The target is a DUF3617 family protein from Erythrobacter.

Target sequence: MKKSIFALCLVALLTTAHGLTPTHAESTAGNLIELKSGTWKADIKLLNLASQTVVQTSEAKLCASDQITSFDQIEKVFLNKYLEAGCSLSDREFNSLNNVTILKAKMTCGALSGPISIASGNNDIKVGVEMSGDPGNGVVVGKDMKTNFDWQHVANEC

Starting minibinder sequence: MIEFDPELQRRKRRELDRLLRKFEREGTAPQEDILRILFLIPILILAGEPEMVGVMNRVVRSV

All structures and binding outcomes described here were computed, not measured.

The first step was L38F, in the binder's second helix, where Leu38 rested against the target's Val141 and Met145. Of the two designs, the starting one was by far the better predicted binder, and it remained the incumbent. Phe38 kept Val141 but exchanged Met145 for Leu112, and the hydrogen bond from the binder's Pro42 backbone to the target's Tyr82 disappeared. The ring probably disturbed how the helix was seated.

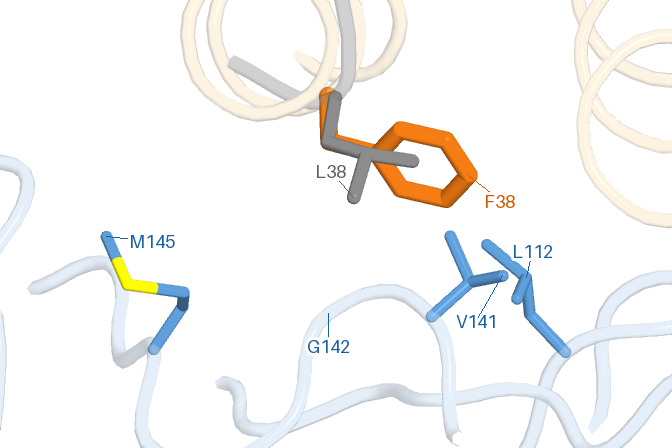
L38F near the target's Leu112, Val141 and Met145, with the old side chain gray, the new one orange and target residues blue. Dashes in these pictures mark polar contacts in a single prediction; the text goes by what most predictions agree on, which may be fewer bonds.

V63A shortened the binder's C-terminal valine, which touched the target's Val141 and hydrogen-bonded through its backbone to Asn137. The replacement had essentially no effect on predicted binding and was not kept. Ala63 lost the hydrogen bond but still reached Val141, suggesting that a small side chain sufficed at this edge.

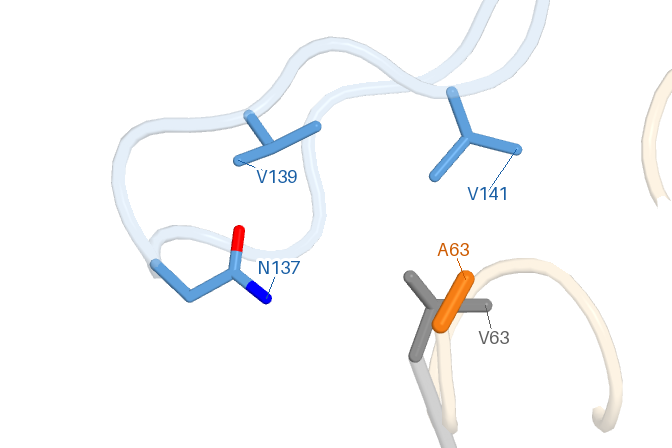
V63A with the target's Asn137, Val139 and Val141.

L46P replaced a second-helix leucine that lay against the target's Tyr82 and Phe149. Once it was made, the modelled interaction was severely undermined, and the incumbent stayed. The variant could not be placed reliably on the target. Proline lacks both leucine's reach and a backbone amide hydrogen, so it likely sacrificed the aromatic contacts and strained the helix.

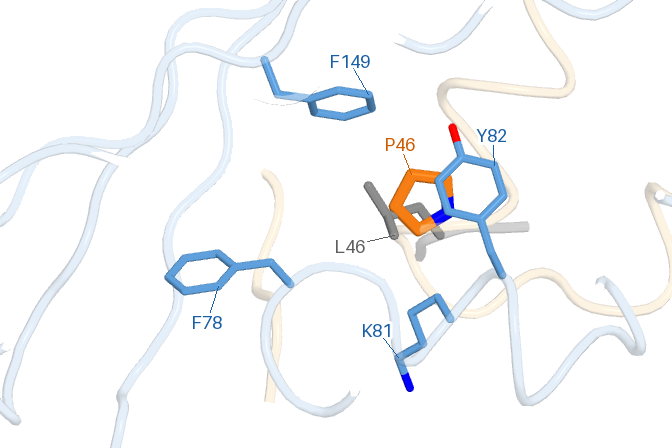
L46P with the target's Phe78, Lys81, Tyr82 and Phe149.

Next came L35S, earlier in that helix, where Leu35 contacted the target's Met145. Binding held steady, per the model, and the replacement was dropped. Ser35 still touched Met145, although the binder's Ile43 left the target's Ile44. Since a small polar residue did about as well, the leucine had apparently contributed little.

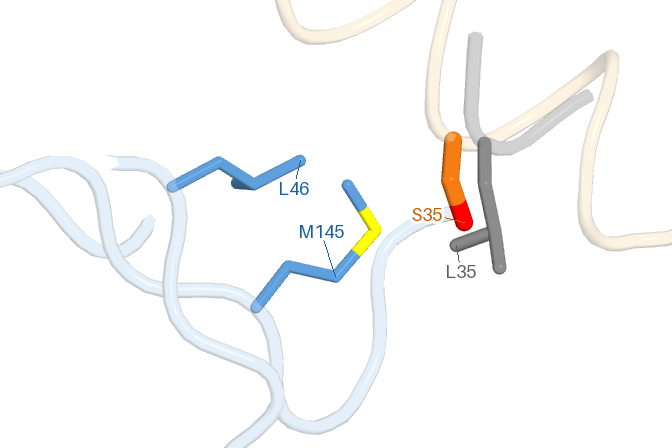
L35S with the target's Leu46 and Met145.

P50L altered the binder's third helix, where Pro50 sat on the target's Ala85. By the prediction, it probably made no difference to binding, and it was not adopted. Leu50 only grazed Ala85, so the added hydrophobic bulk seemed to find little to cover. Contacts also changed at the binder's N-terminus, without a net benefit.

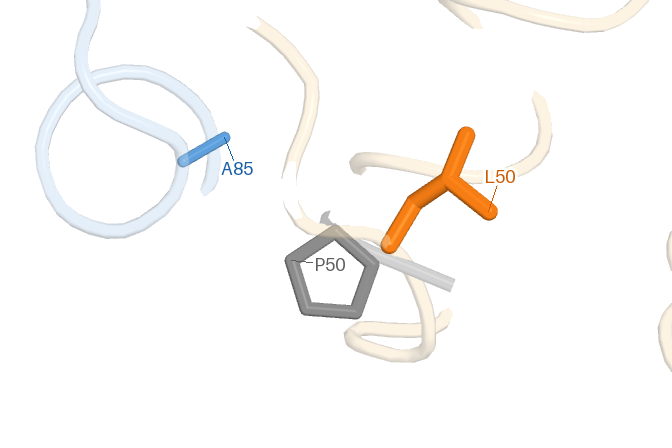
P50L beside the target's Ala85.

V53W enlarged another third-helix residue that leaned on the target's Ala85. Introducing it gave much looser predicted binding, leaving the incumbent in place. Trp53 reached the target's Tyr82, Ala85, Cys87 and Cys109, but the binder's Pro42 and Ile45 lost their interactions with Tyr82, and its Met56 lost Cys109. The indole probably made room for itself at its neighbors' expense.

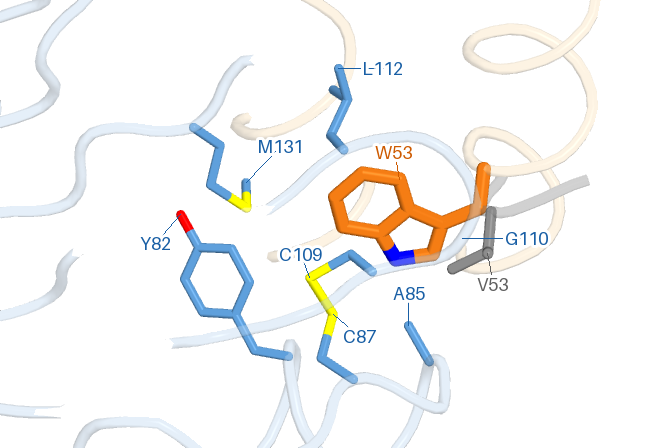
V53W among the target's Tyr82, Ala85, Cys87 and Cys109.

V60L lengthened a valine farther along the third helix, nestled among the target's Ala111, Leu112, Pro135 and Val141. Between incumbent and variant, the model overwhelmingly favored the incumbent as a binder. No dependable bound arrangement emerged for Leu60. Leucine is hydrophobic and suits helices, so the likelier problem was that its length and branching did not fit this site.

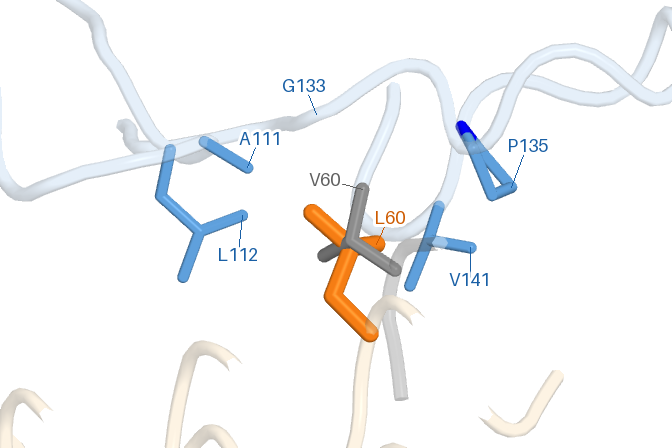
V60L with the target's Ala111, Leu112, Pro135 and Val141.

E3Y changed the binder's N-terminal loop, where Glu3 lay against the target's Lys61 and formed a backbone-to-backbone hydrogen bond with it. The replacement left computed binding about the same and was set aside. Tyr3 gave up Lys61 and settled against the target's Cys63, a contact that may have offset the loss.

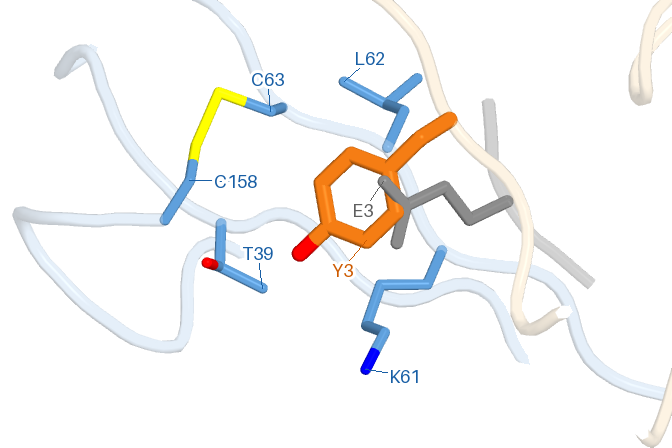
E3Y with the target's Lys61, Leu62 and Cys63.

P50K returned to the binder's proline on the target's Ala85. With this replacement, the predicted interaction was strengthened, and the variant became the incumbent. Lys50 formed a salt bridge with the target's Glu84, while the binder's Ile45 picked up Ala85. A long, positively charged side chain plausibly suited this acidic spot in a way that leucine had not.

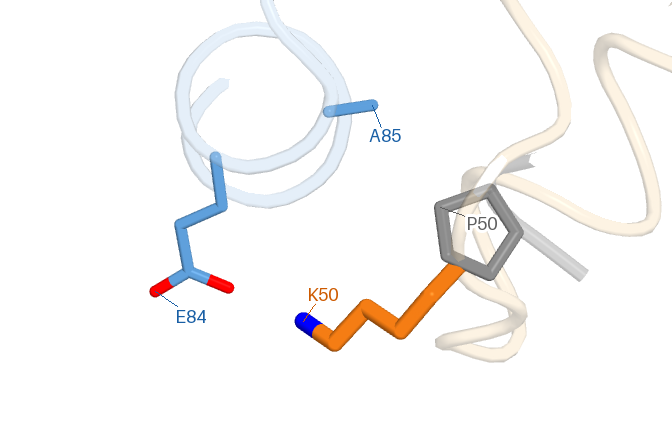
P50K beside the target's Glu84 and Ala85.

The following step tried K12R in the binder's first helix, where Lys12 hydrogen-bonded to the target's Ser58 and to the backbone of Glu59. Binding dropped, per the model, so lysine stayed. Arg12 held Ser58 but not Glu59, and several of the binder's N-terminal contacts fell away. The charge was unchanged, which pointed to the larger guanidinium group fitting poorly against this strand.

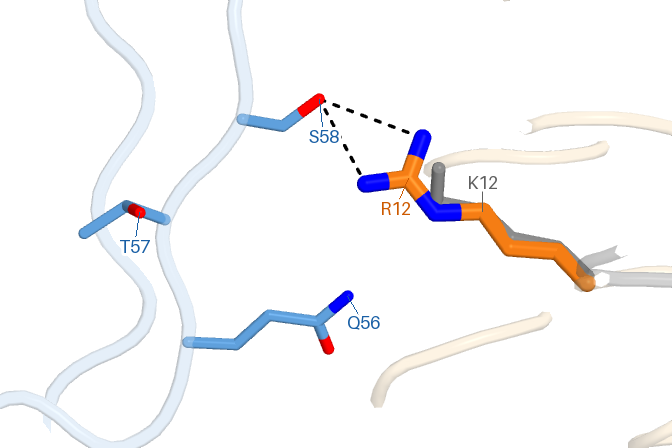
K12R with the target's Gln56, Thr57 and Ser58, the old binder laid onto the new pose.

K12H replaced the same lysine, with its hydrogen bonds to the target's Ser58 and Glu59 backbone. The calculation indicated that it probably improved binding, and it was carried forward alongside P50K. His12 preserved both interactions, and the binder's neighboring Arg11 gained a salt bridge with Glu59. The compact imidazole may have reached the same partners with less flexibility to give up.

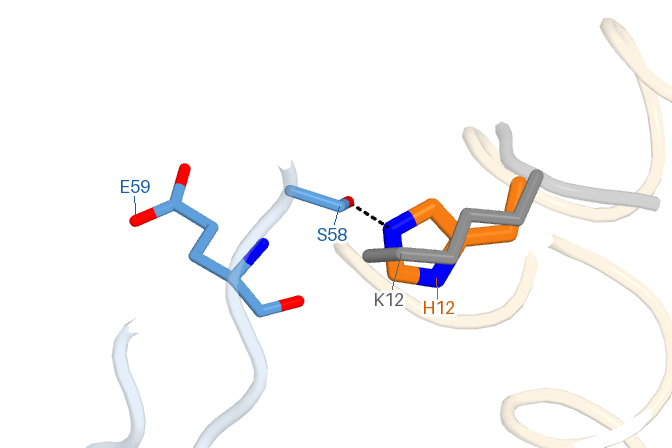
K12H with the target's Ser58 and Glu59.

K50P restored the binder's original proline in place of a lysine that now rested on the target's Glu84 and Ala85. Introducing it left predicted binding steady, and the incumbent kept Lys50. Pro50 touched only Ala85, and the binder's Leu46 lost the target's Tyr82. Lysine's earlier advantage thus appeared to depend on context, perhaps because its salt bridge was no longer seen once His12 was present.

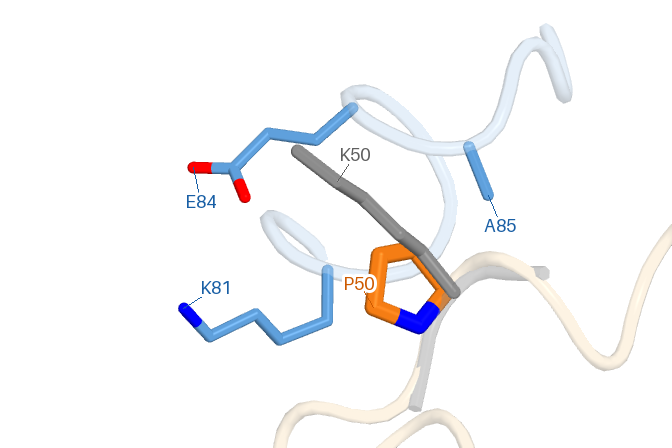
K50P with the target's Lys81, Glu84 and Ala85.

L35M revisited the second-helix leucine that contacted the target's Met145. Of the two designs, the better predicted binder was the variant, which took over as the incumbent. Met35 retained Met145 and extended to the target's Leu46 and Asn48, while the binder's N-terminal loop rearranged its contacts. The unbranched, flexible chain likely covered strand surface that neither leucine nor serine had reached.

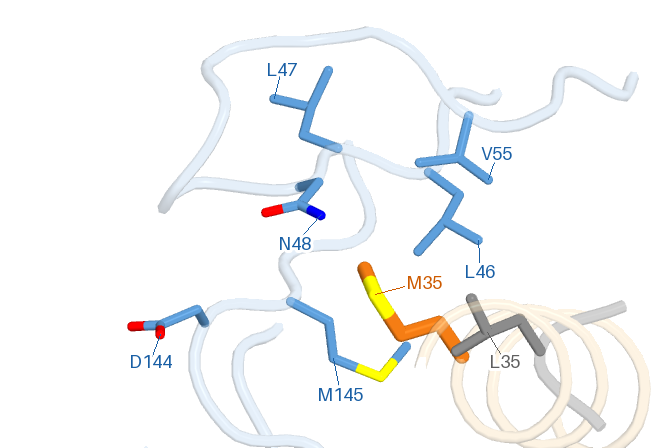
L35M with the target's Leu46, Asn48 and Met145.

E3A trimmed the binder's loop glutamate, which lay against the target's Lys61 and paired with its backbone. The replacement weakened predicted binding and was rejected. The binder shifted, with Ala3 pairing with the backbone of the target's Cys63 instead, and the binder's Ile2 and Glu15 lost Trp151 and Gln56, respectively. Tyrosine had been tolerated in an earlier background, so side-chain size may have mattered more than charge.

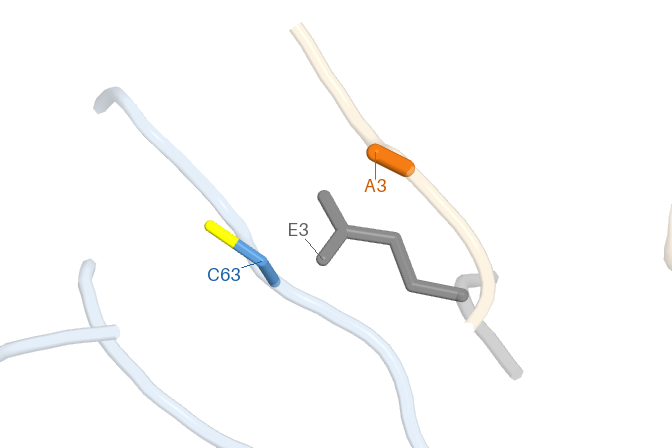
E3A beside the target's Cys63, with the old binder laid onto the new pose.

H12S shortened the binder's first-helix histidine, by then hydrogen-bonded to the target's Ser58. Once it was made, the computed interaction was greatly undermined, and histidine was retained. Ser12 found no lasting partner, the binder's Glu15 lost the target's Gln56, and the N-terminal backbone pairing moved from the target's Lys61 to Cys63. Serine was probably too short to span the gap that histidine, lysine and arginine had all crossed.

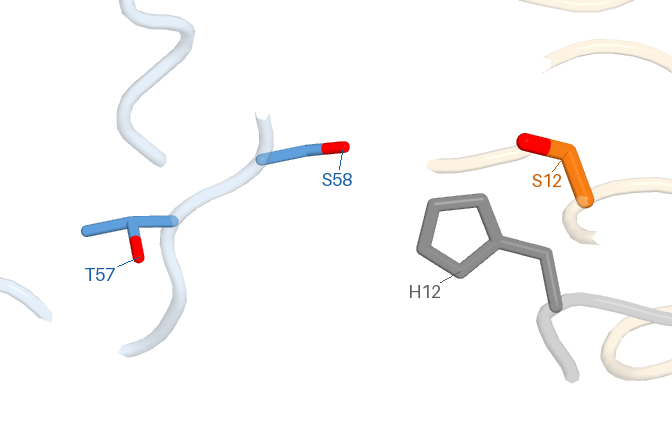
H12S with the target's Thr57 and Ser58.

I2M was tried in the binder's N-terminal loop, where Ile2 packed against the target's Phe78 and Trp151. Modelled binding fell, and the incumbent stood. The binder again shifted, and Met2 lay against the target's Leu62, Ala64, Ile68 and Val77, while the binder's Glu3 lost its backbone bond to Lys61. Branched isoleucine may have held the loop against the aromatic pair better than flexible methionine could.

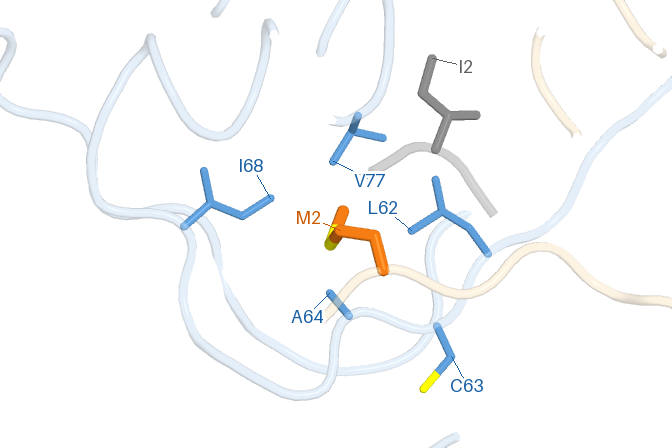
I2M with the target's Leu62, Ala64, Ile68 and Val77, the old binder laid onto the new pose.

The best design overall carried P50K, K12H and L35M. It was predicted to bind far better than the starting design, with a confidently modelled interface.

Final sequence: MIEFDPELQRRHRRELDRLLRKFEREGTAPQEDIMRILFLIPILILAGEKEMVGVMNRVVRSV

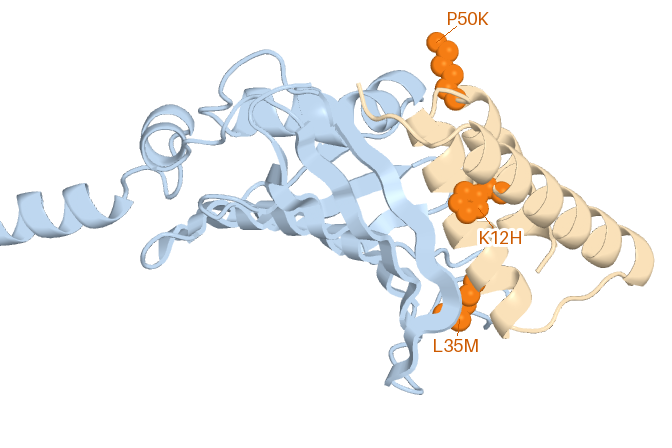
The whole final complex, with the target pale blue, the binder pale orange and side chains that differ from the start as orange spheres.

The predictions favored a closely fitted hydrophobic center: the binder's Leu38 on the target's Met145, its Leu46 on Tyr82 and Phe149, and its Val60 among Ala111, Leu112 and Val141. The binder's Phe39 spread across the target's strands, and its Met56 met Cys109 and Leu112, though neither position was varied. Larger side chains at binder positions 38, 53 and 60, and proline at 46, were the replacements to avoid here.

Around that center, the predictions favored histidine at binder position 12 to hydrogen-bond with the target's Ser58, over lysine, arginine and especially serine. They preferred methionine at 35 for its reach toward the target's Leu46 and Asn48, isoleucine over methionine at 2 against Phe78 and Trp151, and something larger than alanine at 3. Lysine at binder position 50, near the target's Glu84, helped in one background but was dispensable in another, and position 63 tolerated trimming to alanine. Throughout, added contacts were a poor guide to predicted binding when they displaced those already in place.